# Reading a minibinder interface on threonine–tRNA ligase

The surface this binder covers on threonine–tRNA ligase combines a β-sheet, short helices and loops, with hydrophobic side chains set among charged ones. The binder is a 90-residue miniprotein.

Target sequence: MDVRPHVIEPSYGIDRMIYAVLEHSYFEEEVEGEIRKVMRFPCRIAPVQAAIFPLMARDGLDVMAKEITRTLQEQGILVEYDDSGAIGRRYRRQDEIGTPFAVTVDYDSLKDNTVTLRDRDSMQQVRVSKDQLTDLIPALIRGKSSFSSLI

Starting binder: GIPEFDVTYRSDKEAVQNVAVSLPNLGLTAYADLEPTKDGKPSTRVIFINVPDGKEAKSARVQLYSEDGNLVAEKTVPPEDFLNIELEVQ

All structures and binding outcomes here are computed predictions, with none measured in the laboratory. Each mutant is made from the best design so far, called the reference, and compared with it. The starting binder is the first reference.

## 1. N18Q and D33V

The N18Q/D33V mutant is built from the reference and is predicted to be a far weaker binder. In the reference, N18 on strand 2 rests against target I87, while D33 on strand 3 hydrogen-bonds to the backbone of target I87, G88 and R89.

Aspartate suits the exposed backbone NH groups at the start of a helix, and valine cannot accept their hydrogen bonds. That is a plausible cause, but the mutant has no reliable pose and the longer glutamine may contribute. Neither substitution is kept.

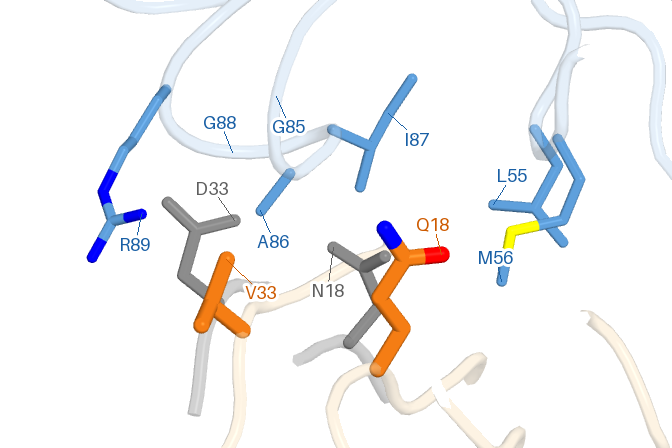
D33V and N18Q near target L55, M56 and G85–R89, with old side chains in gray, new ones in orange and target residues in blue. Each close-up shows one of several predicted models, with close polar atoms joined by dashes; the text follows the consensus of the predictions, so the two can differ.

## 2. Y31M and D33G

The Y31M/D33G mutant is predicted to engage the target far less strongly than the reference does. Binder Y31, on strand 3, nestles among target L55, I87, Y91, T104 and Q125, and hydrogen-bonds to D106 and T116.

Methionine offers neither ring nor hydroxyl, and glycine removes the D33 carboxylate. Either loss could explain why no dependable pose emerges. The reference stands.

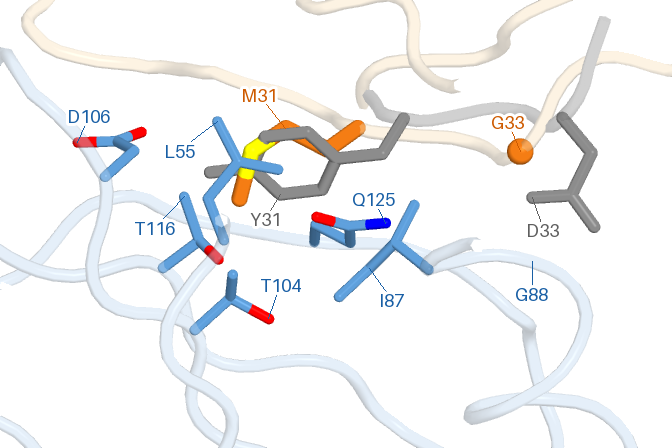
Y31M and D33G beside target L55, I87, G88, T104, D106, T116 and Q125.

## 3. R45N and G69S

With R45N and G69S, the binder's predicted grip is worse. In the reference, R45 on strand 4 forms a salt bridge with target E32, and the backbone of loop residue G69 hydrogen-bonds to target Y107.

Asparagine gives up the charge, and serine restricts the loop's backbone. The mutant cannot be placed with confidence, so their effects remain unresolved. Both are dropped.

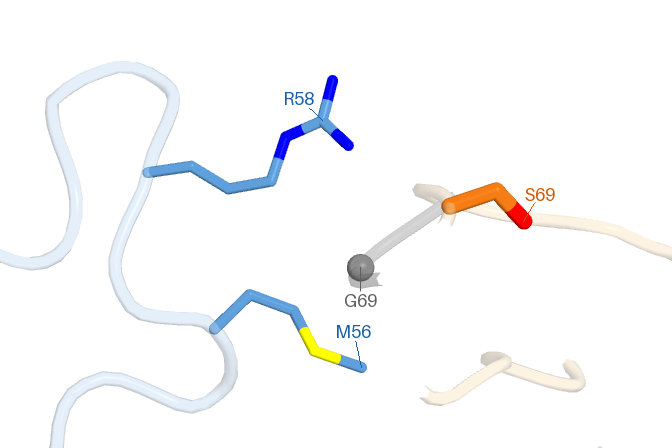
G69S near target M56 and R58, with the mutant laid onto the earlier design's pose.

## 4. G27I

The G27I mutant is predicted to be much the weaker binder. G27, on strand 3, makes a backbone-to-backbone hydrogen bond with target R127, as paired β-strands do.

Isoleucine could make that bond in principle, yet no credible pose is found. Its branched side chain probably crowds a close approach or disfavors the backbone shape glycine allows. Glycine stays.

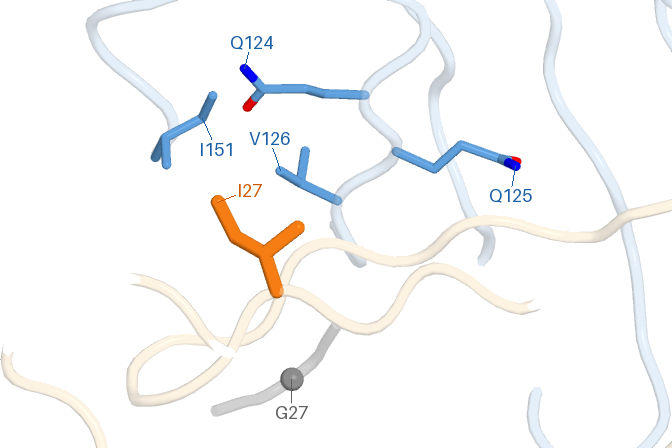
G27I near target Q124, Q125, V126 and I151, with the mutant overlaid on the earlier design's pose.

## 5. L28I, Y31L and D33E

The L28I/Y31L/D33E mutant engages the target less strongly than the reference in the prediction. All three positions lie on strand 3, where L28 leans on target V126.

Isoleucine shifts the branch point, leucine lacks the hydrogen bonding of Y31, and glutamate extends the D33 carboxylate by one carbon. These modest changes may together spoil a precise fit, but the pose is too uncertain to single one out. None is retained.

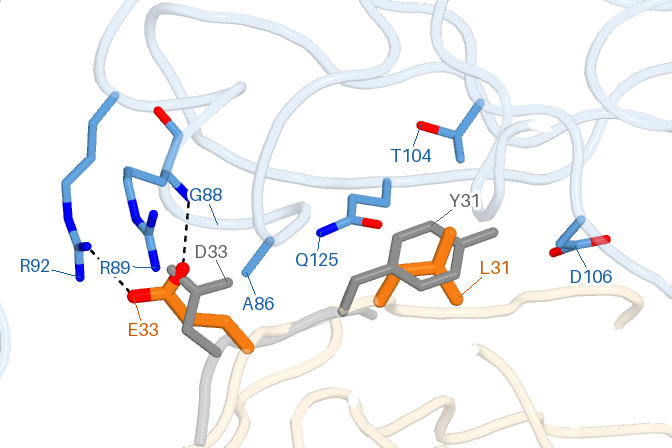
Y31L and D33E with target A86, G88, R89, R92, T104, D106 and Q125.

## 6. E4R, A30N and I49F

With E4R, A30N and I49F, the binder is expected to grip the target better. Binder position 4 on strand 1 and position 49 in a loop make no lasting target contact before or after. Position 30, on strand 3, only grazes target Q125 as either alanine or asparagine.

The contacts do not explain the gain, which might come from the binder's own fold or overall charge. All three substitutions enter the new reference.

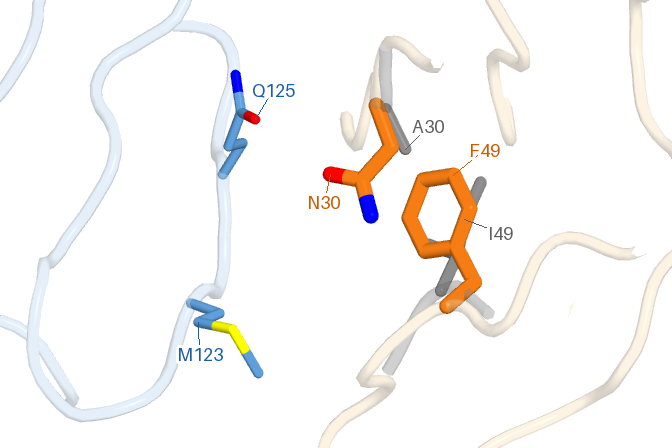
A30N and I49F near target M123 and Q125.

## 7. R61Q

Built from the new reference, the R61Q mutant is predicted to be the weaker binder. R61, on strand 5, forms a salt bridge with target D108, whereas the shorter, neutral glutamine holds no steady contact.

Because this substitution comes alone, it is good evidence that the charge pair helps. Arginine stays.

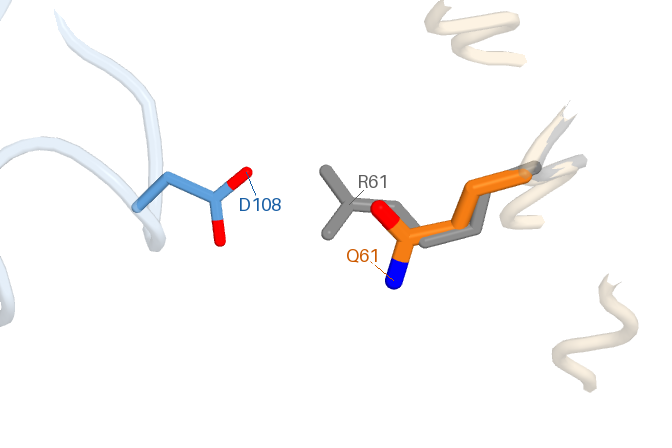
R61Q opposite target D108.

## 8. L28V, F48Y and R61Y

The L28V/F48Y/R61Y mutant is modelled as engaging the target less strongly than the reference. V28 still meets target V126 and also touches Q125. On strand 4, Y48 lies against target E32 as phenylalanine did.

Y61, however, loses the bridge to target D108. Binder Y65 also leaves target M56, and binder N70 loses a hydrogen bond to target R58. Given R61Q, the missing bridge is the likeliest cause, though not an isolated one. The set is discarded.

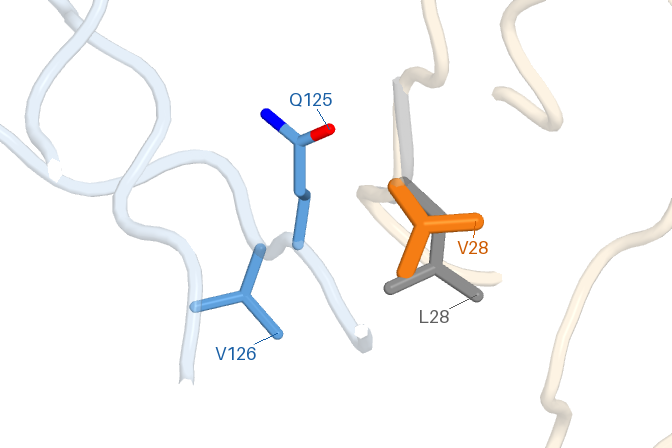
L28V beside target Q125 and V126.

## 9. F48H and G69Y

With F48H and G69Y, the predicted grip is about the same. The smaller H48 only brushes target E32. Where G69 skimmed target M56, R58 and Y107, tyrosine settles against L55 and M56 and hydrogen-bonds to the backbone of I87.

Meanwhile, binder Y31 loses its contact with target L55 and its hydrogen bond to T116, and binder Y65 parts from target M56. Gains and losses appear to cancel. The reference is unchanged.

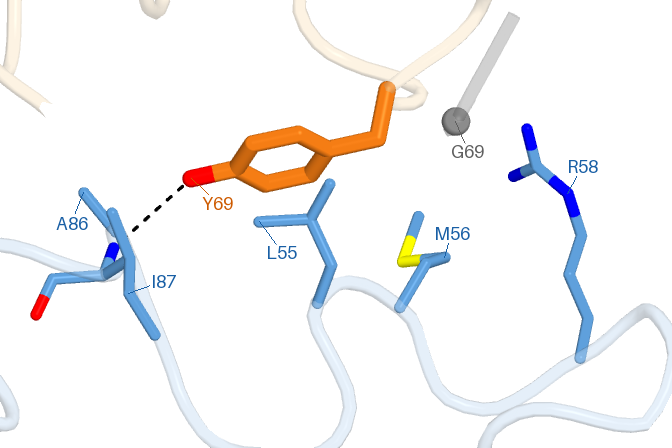
G69Y among target L55, M56, R58, A86 and I87.

## 10. G69D

The G69D mutant comes out as a weaker predicted binder than the reference. Aspartate lies against target M56 and R58, and its backbone hydrogen-bonds to Y107, all of which glycine only skimmed.

These closer contacts do not account for the loss. Size alone is an unlikely cause, since the previous mutant accommodated tyrosine, but partly burying a carboxylate could be costly. Glycine is kept.

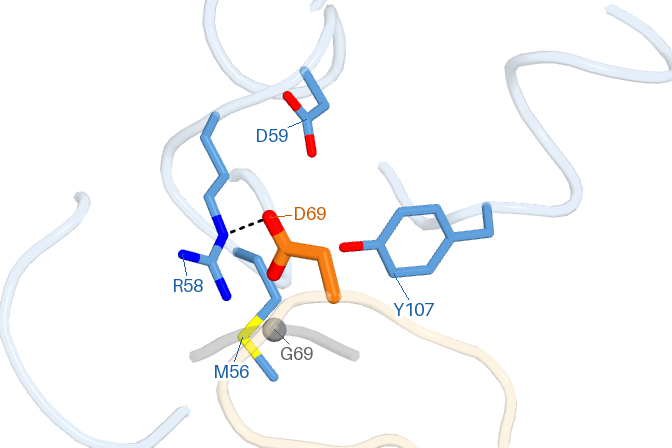
G69D with target M56, R58, D59 and Y107.

## 11. Q17L and R61M

The Q17L/R61M mutant is expected to engage the target less strongly than the reference. On strand 2, Q17 touches target A86, a contact leucine does not maintain. M61 is long but uncharged, and merely brushes target D108.

Binder T29 gains a backbone hydrogen bond with target Q125, evidently too little to compensate. The result again fits a need for the salt bridge, though Q17L may add to the loss. Neither is adopted.

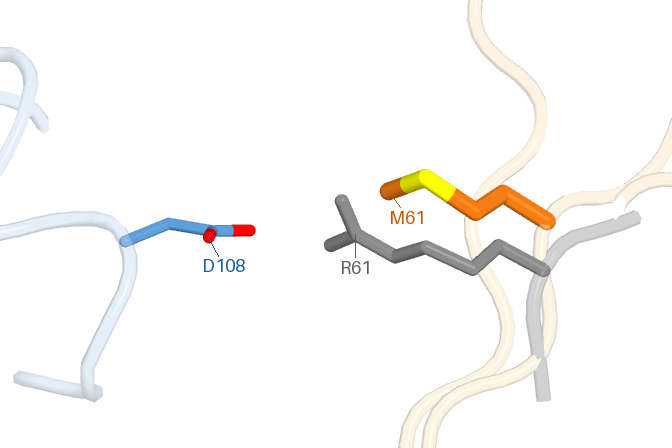
R61M facing target D108.

## 12. A20V

With A20V, the binder's computed grip is better. Alanine at this strand 2 position has no stable target contact, while valine just reaches target L55.

A little more hydrophobic surface beside leucine may help, as may valine's preference for β-strands. The contact is faint, so both explanations are tentative. A20V joins the reference.

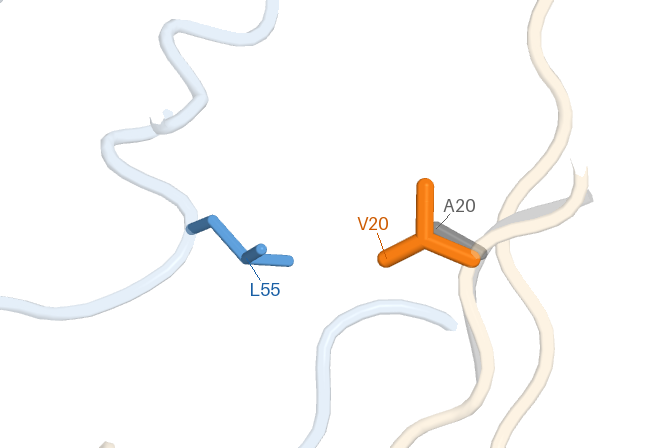
A20V next to target L55.

## 13. N18G and Y31W

Made from the updated reference, the N18G/Y31W mutant is predicted to bind far more weakly, and it has no trustworthy pose. N18 lightly touches target M56, A86 and I87 in the reference, and glycine there may loosen strand 2.

Tryptophan keeps position 31 aromatic but is bulkier and lacks the hydroxyl suited to target D106 and T116. A poor fit in that pocket is plausible, although the two effects cannot be separated. Both substitutions are left behind.

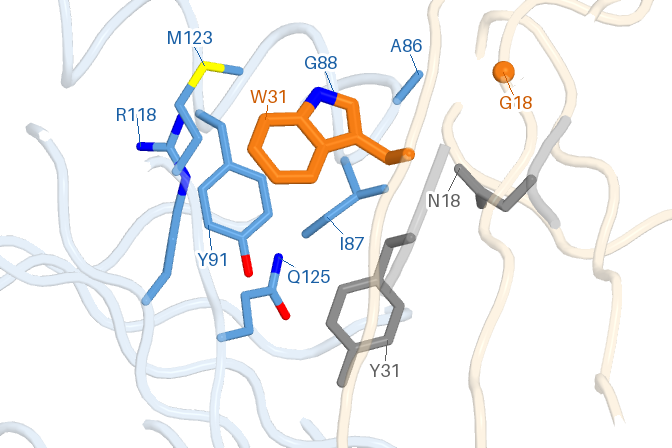
Y31W and N18G with target A86, I87, G88, Y91, R118, M123 and Q125.

## 14. I2R and Q17E

The I2R/Q17E mutant is predicted to engage the target far more strongly than the reference does. In the binder's N-terminal loop, I2 made no steady contact, while arginine grazes target V31 and E32. Position 17 moves from target A86 to M56.

The interface also shifts. Binder N18 meets target L55, binder L28 reaches target I151, and binder T29 trades a hydrogen bond to target R127 for backbone pairing with Q125. Binder D33 gives up its packing against target G88 and its bond to the R89 backbone.

Better overall seating, perhaps helped by arginine near acidic E32, could explain the gain. Neither substitution can be credited alone, and both are carried forward.

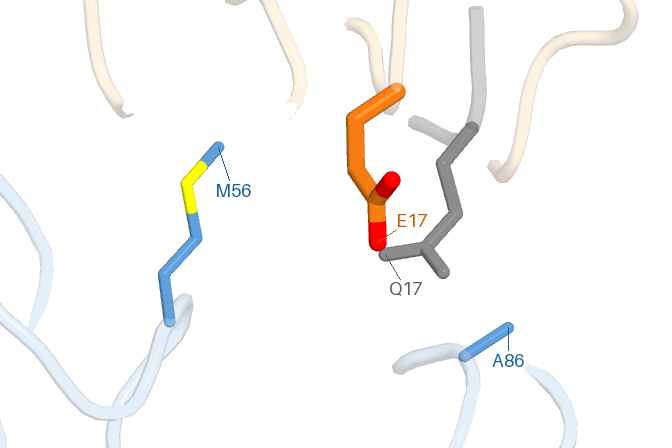
Q17E near target M56 and A86.

## 15. S66N

With S66N, the modelled grip is worse. Serine and asparagine at this strand 5 position both just touch target M56. Elsewhere, binder G69 gains a backbone hydrogen bond to target Y107, while binder N18 loses target L55.

The larger side chain may disturb the binder's seating, but its own contacts offer no explanation. Serine remains.

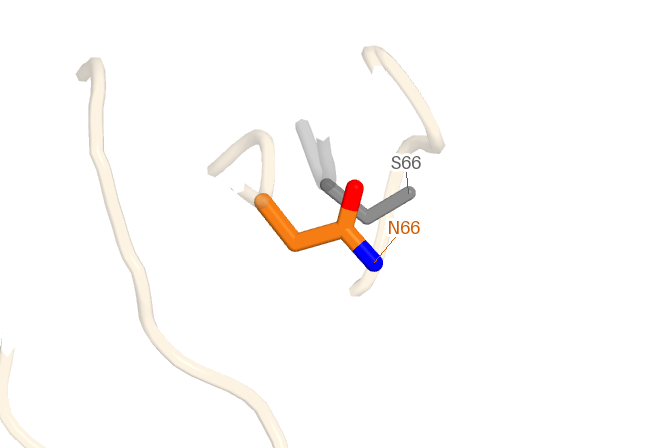
S66N, with no target residue close enough to be drawn.

## 16. S22D

The S22D mutant is predicted to be a far weaker binder than the reference. S22, on strand 2, has no persistent target contact. Aspartate forms a salt bridge with target R127 but also sits close to the like-charged D108.

Binder D33 regains its bond to the target R89 backbone and binder R45 bridges to target E32, while binder N18 loses target L55. Repulsion from D108, the partner of binder R61, probably outweighs the gains. S22D is not kept.

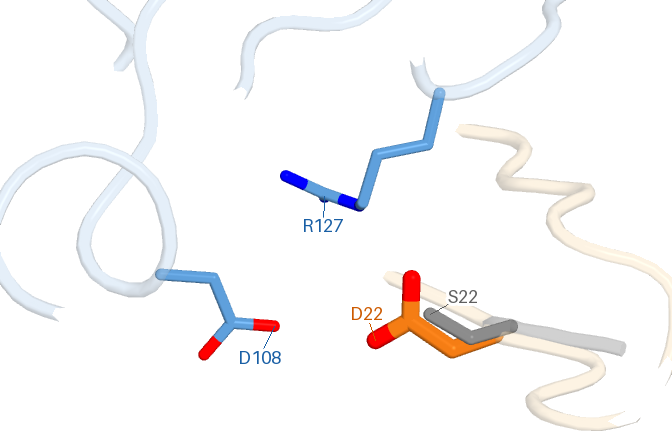
S22D with target D108 and R127.

## What this target asks of a binder

The best design is mutant 14, which carries I2R, E4R, Q17E, A20V, A30N and I49F. It is predicted to bind far better than the start, with a confidently modelled interface.

Final binder: GRPRFDVTYRSDKEAVENVVVSLPNLGLTNYADLEPTKDGKPSTRVIFFNVPDGKEAKSARVQLYSEDGNLVAEKTVPPEDFLNIELEVQ

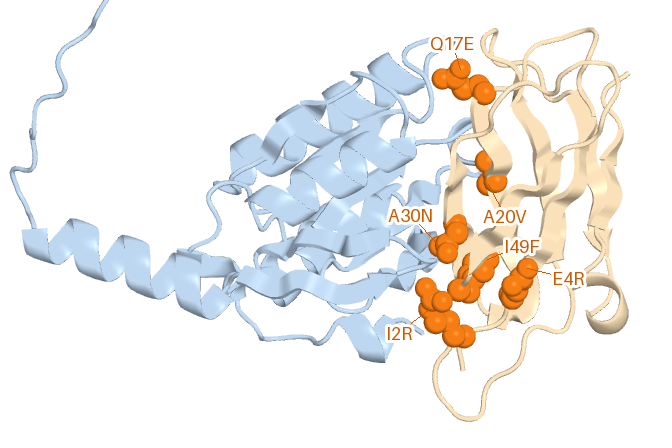
The final complex, with the target in pale blue, the binder in pale orange and side chains that differ from the start as orange spheres.

The predictions favor preserving binder strand 3: glycine at 27 and the backbone of T29 paired with the target strand, tyrosine at 31 bonding to target D106 and T116, and aspartate at 33 meeting the backbone of target I87 and G88. Positions 31 and 33 were only changed alongside others, so their individual importance is inferred.

Around this core, the models favor arginine at 61 opposite target D108, valine at 20 near target L55, and small neutral serines at 22 and 66. Binder L28, F48 and Y65 supply further packing. R2 with E17, and R4 with N30 and F49, are supported only as groups.

The predictions argue against branched bulk at 27, neutral replacements at 61, and aspartate at 22 or 69. Even a new salt bridge may not pay when it brings like charges together.